Side-chain substitutions in an antibody Fv directed at Bradyrhizobium Blr5474

The target was the Blr5474 protein of Bradyrhizobium, represented by this sequence: MKQSISLNAKLRWPDVKDHYVVLYEGHVIGNVHRSGDSWSWSISVPMGLPDWSVGNAASLHDGIKALGNAWAAILKSTSAERLQRAWDLERAAETRNTGFESNI

The starting binder was an antibody Fv with these heavy-chain and light-chain variable domains: VH: QVQLVQSGAEVKKPGSSVKVSCKASGYTFTNYEISWVRQAPGQGLEWIGGINTYSGKTNYNAKFQGRVTITVDKSTTTAYMELSSLRSEDTAVYFCARESGGYPTYTMDVWGQGTTVTVSS VL: DIQMTQSPSSLSASVGDRVTITCKASQSIDVFLAWYQQKPGKAPKFLIYAADDRASGVPDRFSGSGSGTDFTLTISSLQPEDFATYFCQQDYSYPLTFGQGTKLEIK

Structure prediction before any mutation:
């Protein structure tokens, strides 16, 4: 059985046209944003991430695709327990007295 | 590789200001927040404040509010911390640090080498 | 402000020993606690985040545990390069605060 992952991208801020967050199953897993003449992408899930969880791309579309390919590979090597801990940290962080604004 | 390089040591008189630079390289600067932390001689670590390097929004320890300004220059991938109205108790090593890229933590995974600031009359 | 209190302030140990350092928060910080190692004249080095998650490249002999207010860092078999000062840090609430440090010395 071939599995593909479904990702959404949306503007991080409504009036900033060059910074997108990428969502997997309702979780923000990273961003794609303009950097000079290219686009930077990164995964930001709170767990150990490989060096190839960040990169550059020629376009927004290519950045989202590259991020998606990296995330699919990370998921294959990540236990369900470790992934759940990442989501538990995400949820716990919403109650902290530090605010929610981040570079994501 | 991933690196934060700070400006050199400073000797300052009470009442003056100091501005320390922190040049980042080897990673996408706007993906990580920068914090400033100081360590007085023989003492522990004290968080001064931090900055979102993309938006420029800051958060300061109330102890320093009104005396500290943290800024970034995206074009040079450099963060700055300026502390004014210096006193002898501001003598410390000042570190910049990159906050981890794994939202939602504010832990400091890469540190600059430190900048010694000495405040004496 | 959330105060972080470490114990002991210092300890002496031998290569191969198991060492435990504790950190207590003045109020619950959930699991939002990090550990750092600092050698003289150097910047701190990141070891542990979220109470028990090792940073990349940190040896297995370092482990963290705890939640709420009581946390521990354990070094299961002490190595010569582990003699340093260790700090805990909470990242639950601004201002971010550190413990006063625990100096681990060679016996």
């Amino acid at each position: 059985m071939k599995q593909s992952i479904s990702l959404n991208a949306k503007l991080r801020w409504p009036d900033v046209k060059d910074h997108y967050v990428v969502l997997y199953e309702g979780h923000v897993i990273g961003n794609v944003h303009r950097s000079g003449d290219s686009w930077s992408w990164s995964i930001s899930v709170p767990m150990g991430l490989p060096d190839w969880s960040v990169g550059n791309a020629a376009s927004l579309h290519d950045g989202i695709k590259a991020l998606g390919n990296a995330w699919a590979a990370i998921l294959k090597s990540t236990s369900a327990e470790r992934l759940q801990r990442a989501w538990d940290l995400e949820r716990a962080a919403e109650t902290r007295n530090t605010g929610f604004e981040s570079n994501i | 590789q991933v690196q934060l390089v700070q400006s050199g040591a400073e000797v300052k008189k009470p009442g003056s200001s100091v501005k320390v630079s922190c040049k980042a390289s080897g990673y996408t600067f706007t993906n990580y927040e920068i914090s400033w932390v100081r360590q007085a001689p023989g003492q522990g670590l004290e968080w001064i404040g931090g900055i979102n390097t993309y938006s420029g929004k800051t958060n300061y320890n109330a102890k320093f509010q009104g005396r500290v300004t943290i800024t970034v220059d995206k074009s040079t991938t450099t963060a700055y911390m300026e502390l004014s109205s210096l006193r002898s108790e501001d003598t410390a090593v000042y570190f910049c640090a990159r906050e981890s890229g794994g939202y939602p933590t504010y832990t400091m995974d890469v540190w600059g080498q430190g900048t010694t600031v000495t405040v004496s009359s | 402000d959330i105060q972080m209190t470490q114990s002991p302030s210092s300890l002496s140990a031998s290569v191969g020993d198991r060492v435990t350092i504790t950190c207590k928060a003045s109020q619950s910080i959930d699991v939002f606690l990090a550990w750092y190692q600092q050698k003289p004249g150097k910047a701190p080095k990141f070891l542990i985040y979220a109470a028990d998650d090792r940073a990349s490249g940190v040896p297995d002999r370092f482990s963290g545990s705890g939640s709420g207010t009581d946390f521990t860092l354990t070094i299961s078999s002490l190595q010569p390069e582990d003699f340093a000062t260790y700090f805990c840090q909470q990242d639950y609430s601004y201002p971010l605060t550190f413990g006063q440090g625990t100096k681990l010395e060679i016996k």

The site comprised a target helix bearing Arg82, Arg85, Leu89 and Ala93, the loop from Arg96 to Ile104, a stretch around Ser44 and Pro46, and a patch formed by Trp13, Val16, His19 and His33. Heavy-chain Tyr54 covered that patch, heavy-chain Pro104 lay against target Pro46 and the helix, and light-chain aspartates paired with the target arginines. Residues are numbered sequentially along each chain, not by an antibody convention. All structures and binding changes described here were predicted computationally, and none was observed experimentally.

In the first design, heavy-chain N52K with light-chain D91Y was predicted to render the binder less potent than the parent sequence, meaning the best design so far. Heavy-chain Asn52 had hydrogen-bonded to target Ser102 and Asn103, and light-chain Asp91 had formed a salt bridge with target Arg96. The variant could not be placed reliably, so the loss of that charge pair was only a possible cause.

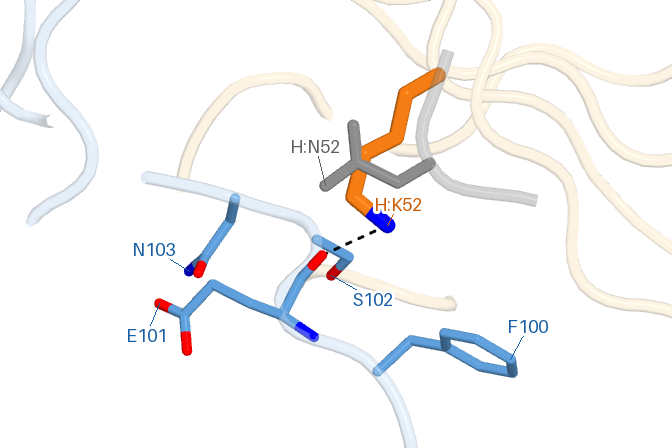
Heavy-chain N52K, with the old side chain in gray, the new one in orange and target Phe100 to Asn103 in blue. These views use one predicted model apiece and draw its polar contacts as dashes; the text goes by what most predictions agree on, which may be fewer bonds.

With heavy-chain N31S/G102S and light-chain D91V, binding was expected to decrease. Heavy-chain Asn31 had hydrogen-bonded to target His33, which a shorter serine might not reach, and valine could offer target Arg96 no countercharge. No dependable structure was available to distinguish these effects.

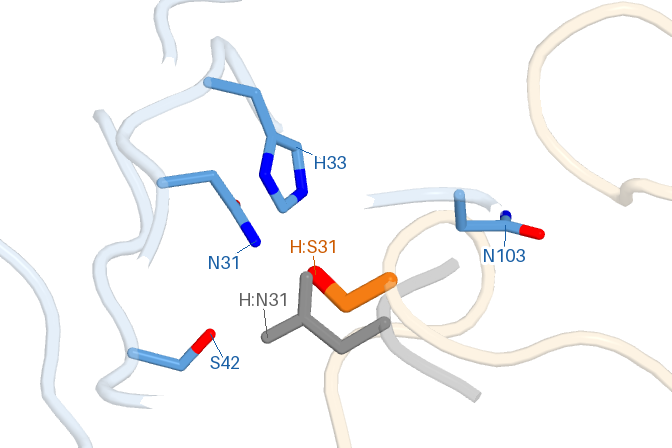
Heavy-chain N31S with target His33, Ser42 and Asn103.

When heavy-chain Y106D and light-chain D53Q were made, predicted binding stayed about level, and the parent sequence was retained. Heavy-chain Tyr106 had rested against target Arg96 and Thr98, whereas the aspartate formed a salt bridge with Arg96. Light-chain Gln53 gave up the salt bridges to target Arg82 and Arg85, so gains and losses may have cancelled.

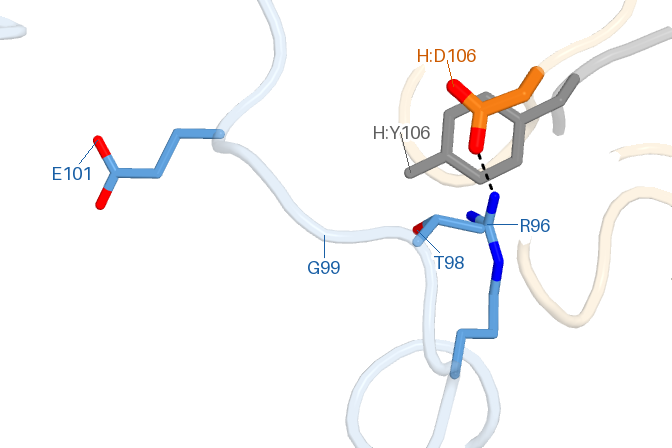
Heavy-chain Y106D with target Arg96, Thr98 and Gly99.

Introducing heavy-chain T53P/G102D/P104F and light-chain D30E greatly lowered the computed affinity. Proline at heavy-chain position 53 lacked the hydroxyl with which threonine could bond to target Asn103, and phenylalanine may have been too bulky for the space by target Pro46, Leu89 and Ala93. The new contacts could not be assigned with confidence.

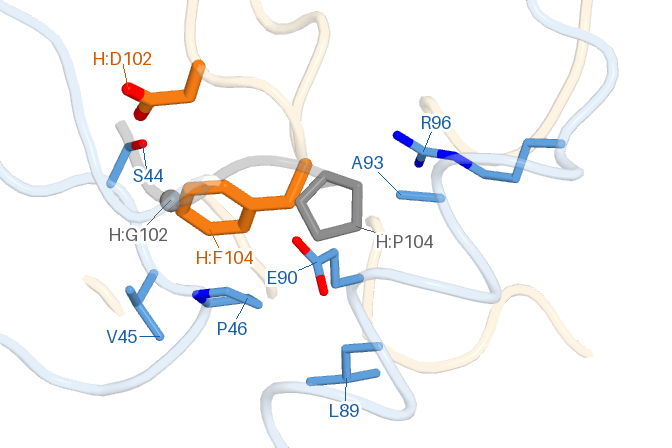
Heavy-chain G102D/P104F with target Ser44, Pro46, Leu89 and Ala93.

Heavy-chain Y106R with light-chain Y49R was predicted to leave the binder about equally potent, and neither substitution was kept. Heavy-chain Arg106 came close to the like charge of target Arg96, but perhaps compensated by lying against target Phe100 and bonding to its backbone. Light-chain position 49 lost its hydrogen bond to target Arg82, and light-chain Asp53 its salt bridge to target Arg85.

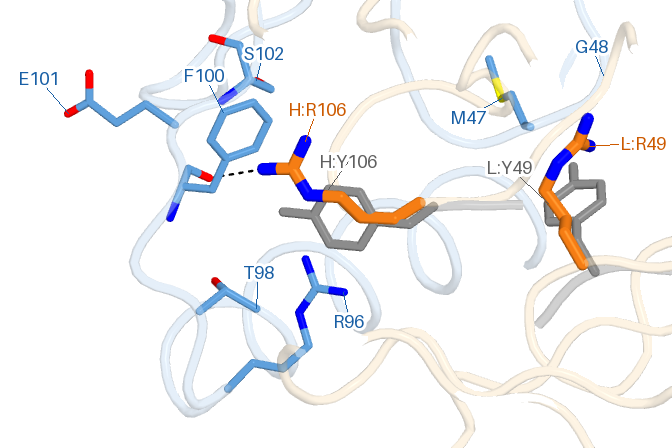
Heavy-chain Y106R and light-chain Y49R with target Met47, Arg96 and Phe100.

For light-chain Y49I/D91Y, binding was expected to fall sharply. The design removed both the tyrosine that had bonded to target Arg82 and the carboxylate that had paired with target Arg96. Depriving both arginines of their partners could account for the fall, although the bound arrangement remained uncertain.

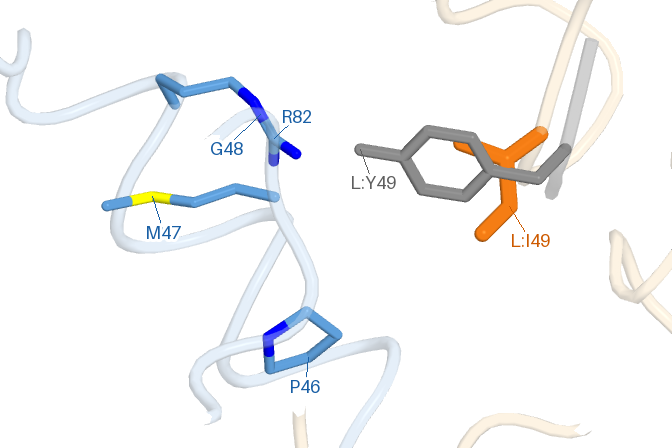
Light-chain Y49I with target Pro46, Met47 and Arg82.

When heavy-chain E33Y/G102D and light-chain D91V/Y94R were made, modelled binding went down. Light-chain Tyr94 had leaned on target Thr98. Replacing it with arginine while removing light-chain Asp91 may have made this surface too positive for target Arg96, but no trustworthy complex emerged to show it.

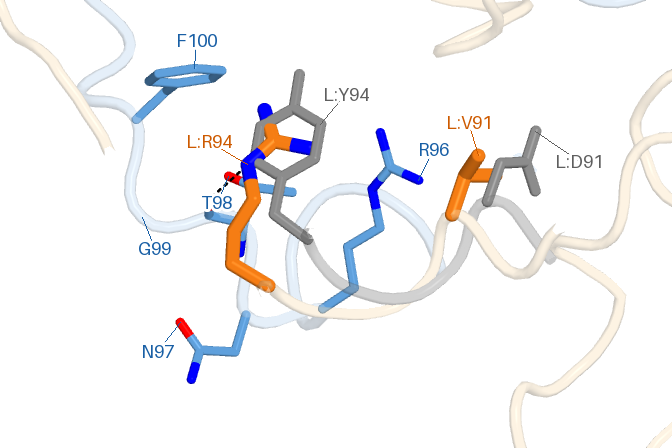
Light-chain D91V/Y94R with target Arg96, Asn97 and Thr98.

Introducing heavy-chain N31D/N52T/G102D/P104F lowered the predicted affinity by a wide margin and left the binding geometry unresolved. The replaced asparagines had bonded to target His33, Ser102 and Asn103. The recurrence of heavy-chain G102D/P104F in a large loss cast suspicion on that pair without isolating either member.

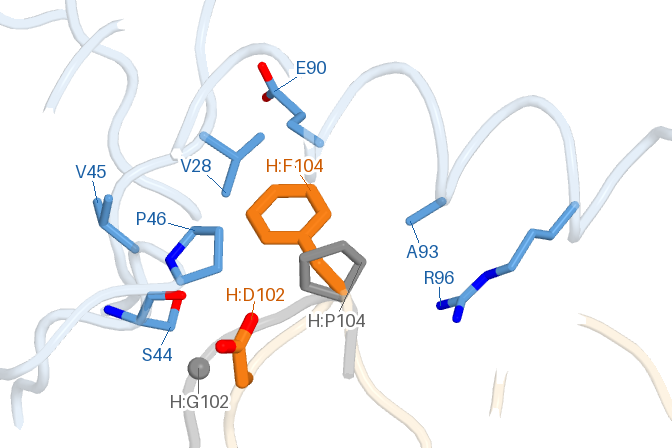
Heavy-chain G102D/P104F with target Pro46, Glu90, Ala93 and Arg96.

Heavy-chain Y32Q/G102N was predicted to render the binder more potent, and this design became the parent sequence. Heavy-chain Gly102 had only grazed target Ser44 and Pro46, whereas asparagine settled against Pro46. Heavy-chain position 32 remained peripheral, making the asparagine the likelier contributor, though it was not tested alone. Heavy-chain Thr53 and Tyr54 also gained hydrogen bonds to target Asn103 and Asp18, respectively.

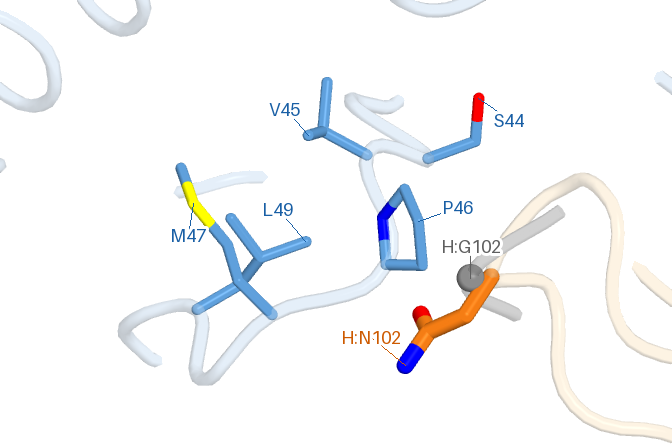
Heavy-chain G102N with target Ser44, Val45, Pro46 and Met47.

With heavy-chain F29Q/T53Q/Y54R, binding was expected to decrease relative to the new parent sequence. Heavy-chain Gln53 lost the threonine's bonds to target Asn103. Heavy-chain Arg54 still reached target Trp13 and His19, but no longer Val16, Asp18 or His33, suggesting that a flat aromatic ring suited this patch better than a flexible cation.

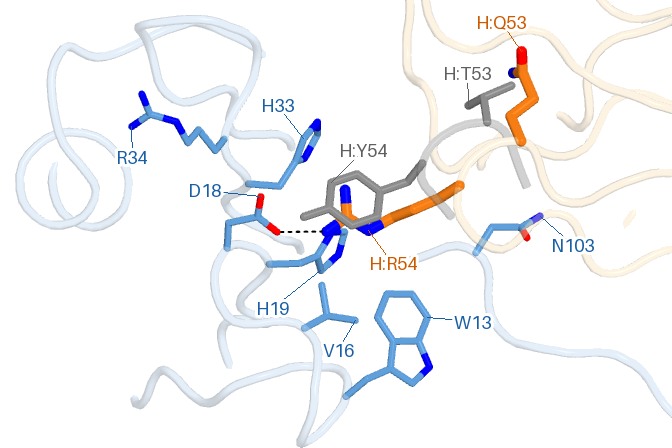
Heavy-chain T53Q/Y54R with target Trp13, His19, His33 and Asn103.

When heavy-chain N52R/G101H and light-chain V31Y were made, computed binding dropped steeply. Yet heavy-chain Arg52 added a salt bridge to target Glu101, heavy-chain His101 bonded to the backbone of target Ile43, and light-chain Tyr31 met target Leu89. Some contacts disappeared, including a backbone hydrogen bond from heavy-chain Thr53 to target Asn103, but these did not readily explain so large a drop.

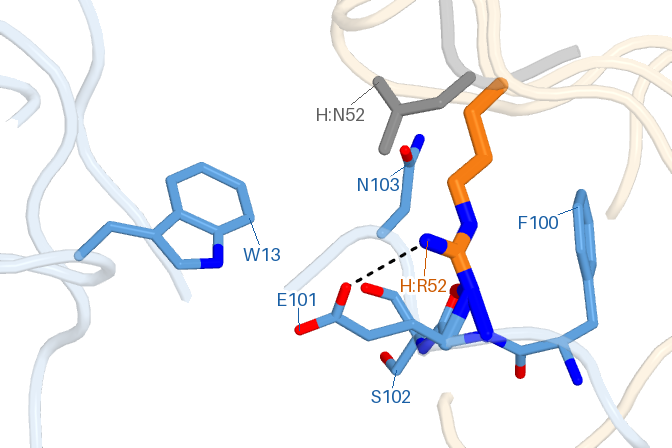
Heavy-chain N52R with target Phe100, Glu101, Ser102 and Asn103.

Introducing light-chain A50E/Y92Q greatly reduced the predicted affinity. Light-chain Ala50 had sat against target Leu89, a poor neighbour for a charged glutamate, and light-chain Tyr92 had lain along target Arg96 while bonding to Thr95. Either substitution could have been responsible, and the variant had no well-defined placement.

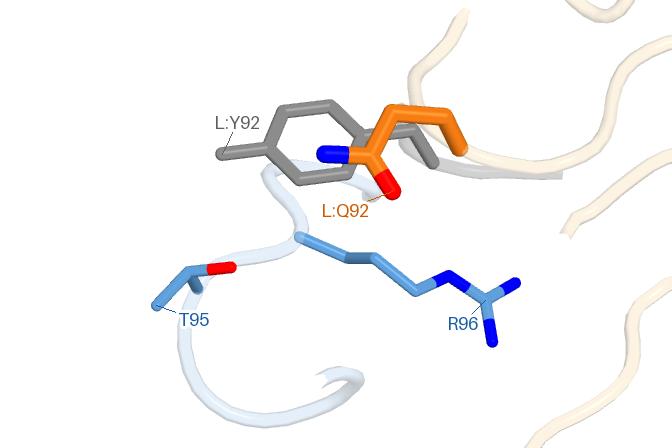
Light-chain Y92Q with target Thr95 and Arg96.

Heavy-chain N52P/G101A/Y103F with light-chain Y92W was predicted to make the binder more potent, and all four substitutions were carried forward. The backbone of heavy-chain Ala101 now paired with that of target Val45, while heavy-chain Asn102 exchanged its contact with target Pro46 for bonds to the Val45 and Met47 backbones. Heavy-chain Phe103 lay against target Ser44 and Ile104, heavy-chain Pro52 against target Ser102, and light-chain Trp92 against target Arg96, each without its predecessor's hydrogen bonds. A closer fit along the target backbone may have outweighed those losses.

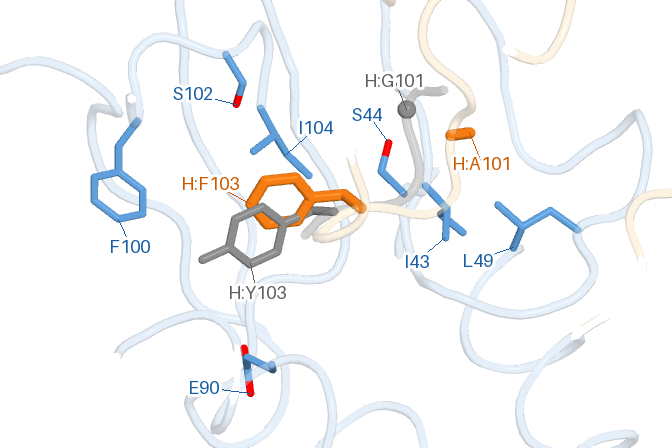
Heavy-chain G101A/Y103F with target Ile43, Ser44, Leu49 and Ile104.

For heavy-chain T30Y/E33N/Y54Q with light-chain D30I, binding was expected to fall far below that of the parent sequence. Heavy-chain Tyr30 lost the threonine's bonds to target His33 and Asn103, and heavy-chain Gln54 lost the tyrosine's hold on target Asp18 and His33. New contacts from heavy-chain Asn33 to target Glu101 and Asn103, and from light-chain Ile30 to target Ala92, apparently did not compensate.

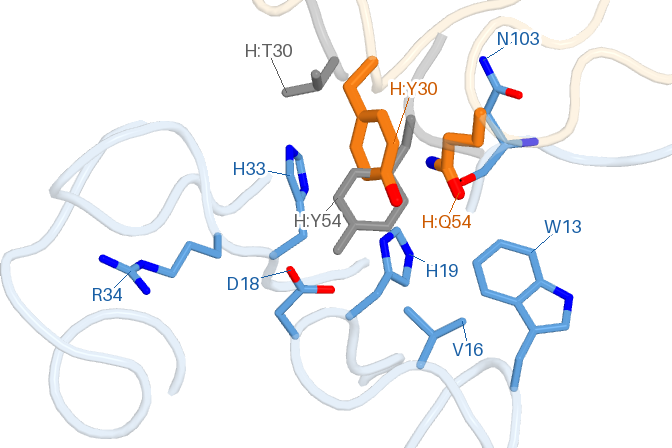
Heavy-chain T30Y/Y54Q with target Trp13, Asp18, His19 and His33.

When heavy-chain P52N/F103Y/P104F and light-chain W92Y were made, modelled binding went down sharply. Three substitutions restored starting residues, and the other placed heavy-chain Phe104 against target Pro46, Leu89 and Glu90, without the proline's contact with Ala93. The backbone bond between heavy-chain Ala101 and target Val45 also vanished. The larger ring may have displaced the loop, although the reversions could have contributed.

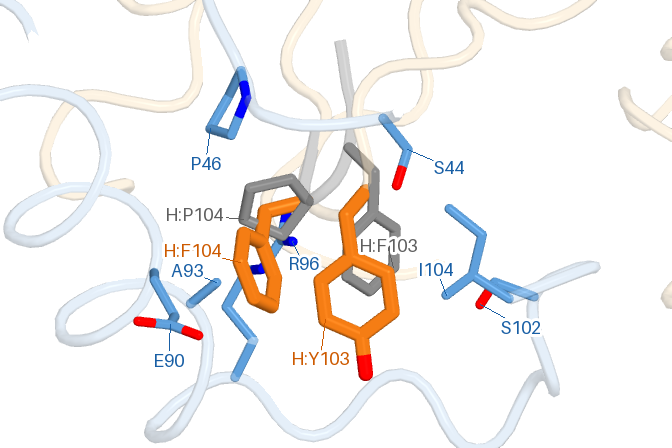
Heavy-chain F103Y/P104F with target Pro46, Glu90, Ala93 and Ile104.

Introducing heavy-chain A101R and light-chain W92Y/Y94A raised the predicted affinity, giving a new parent sequence. Heavy-chain Arg101 kept the backbone pairing with target Val45, stretched across target Ser44, Leu49 and Val54, and hydrogen-bonded to target Ile43 and Ser53. Its aliphatic stem and polar tip appeared well matched to this mixed surface. Light-chain Ala94 lost a backbone bond to target Asn97 but met target Phe100, as did heavy-chain Trp47 and Asn59, perhaps because removing the tyrosine made room. Light-chain Tyr92 stayed against target Arg96, and the individual contributions were not separable.

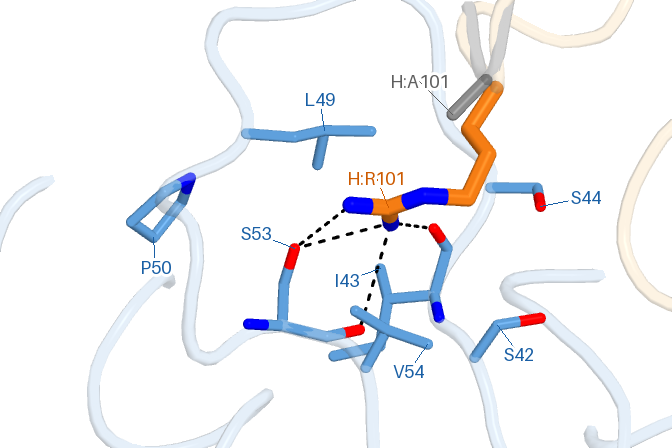
Heavy-chain A101R with target Ile43, Ser44, Leu49, Ser53 and Val54.

Heavy-chain N31L/P104D/Y106I with light-chain Y92D was predicted to render the binder far less potent. Heavy-chain Asp104 brought a carboxylate against nonpolar target Pro46 and Leu89 and acidic Glu90, probably an unfavourable setting. Heavy-chain Leu31 lost the hydrogen bond to target Ser40, heavy-chain Ile106 no longer reached target Arg96, and heavy-chain Arg101 lost its backbone bond to target Val45.

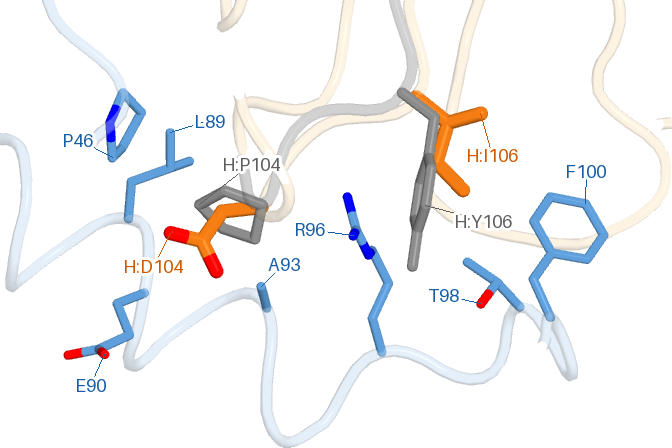
Heavy-chain P104D/Y106I with target Pro46, Glu90, Arg96 and Phe100.

With heavy-chain P104V and light-chain F32Q/Y49M, binding was expected to decrease greatly. Valine preserved the proline's nonpolar contacts but not its backbone bond to target Arg96. Light-chain Gln32 bonded to that arginine but left target Ala92 and Ala93 uncovered, and light-chain Met49 lost contact with target Pro46 and the bond to the Met47 backbone. The pairing of heavy-chain Arg101 with target Val45 again broke, consistent with a shifted loop.

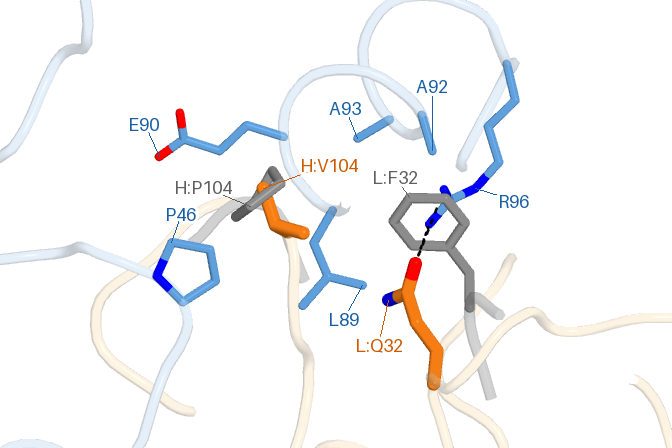
Heavy-chain P104V and light-chain F32Q with target Pro46, Leu89, Ala93 and Arg96.

The best design overall carried heavy-chain Y32Q/N52P/G101R/G102N/Y103F and light-chain Y94A, and was predicted to bind far better than the starting Fv. Its sequence was: VH: QVQLVQSGAEVKKPGSSVKVSCKASGYTFTNQEISWVRQAPGQGLEWIGGIPTYSGKTNYNAKFQGRVTITVDKSTTTAYMELSSLRSEDTAVYFCARESRNFPTYTMDVWGQGTTVTVSS VL: DIQMTQSPSSLSASVGDRVTITCKASQSIDVFLAWYQQKPGKAPKFLIYAADDRASGVPDRFSGSGSGTDFTLTISSLQPEDFATYFCQQDYSAPLTFGQGTKLEIK

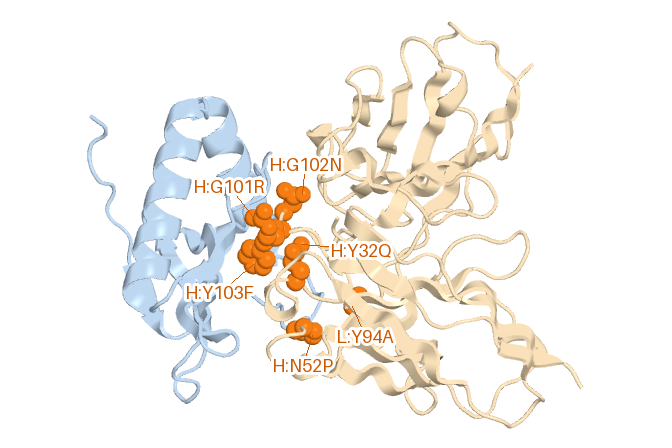
The whole final complex, with the target in pale blue, the binder in pale orange and side chains differing from the start as orange spheres.

Taken together, the predictions favoured a third heavy-chain hypervariable loop that followed the target backbone from Ile43 to Met47. The preferred residues there were a long, hydrogen-bonding arginine at 101, a neutral asparagine at 102, an aromatic ring at 103 and a compact proline at 104. Elsewhere in the heavy chain, they favoured Tyr54 on the patch around target Trp13 and His33, with small polar threonines at 30 and 53 bonding to target Asn103. Target Arg96 was surrounded by the rings of light-chain Phe32 and Tyr92 and heavy-chain Tyr106, and bonded to light-chain Asp91, although only through that residue's backbone in the best design. A small residue at light-chain position 94 accompanied fuller contact with target Phe100.

The predictions disfavoured every design that replaced heavy-chain Pro104, Tyr54 or Thr53 or light-chain Asp91, as well as those with aspartate at heavy-chain position 102 or a basic residue at heavy-chain position 52. Heavy-chain position 106 and light-chain position 53 appeared more tolerant, at least in the starting sequence. Because substitutions were always made in groups, these preferences were inferences from combinations, best supported where the same pattern recurred.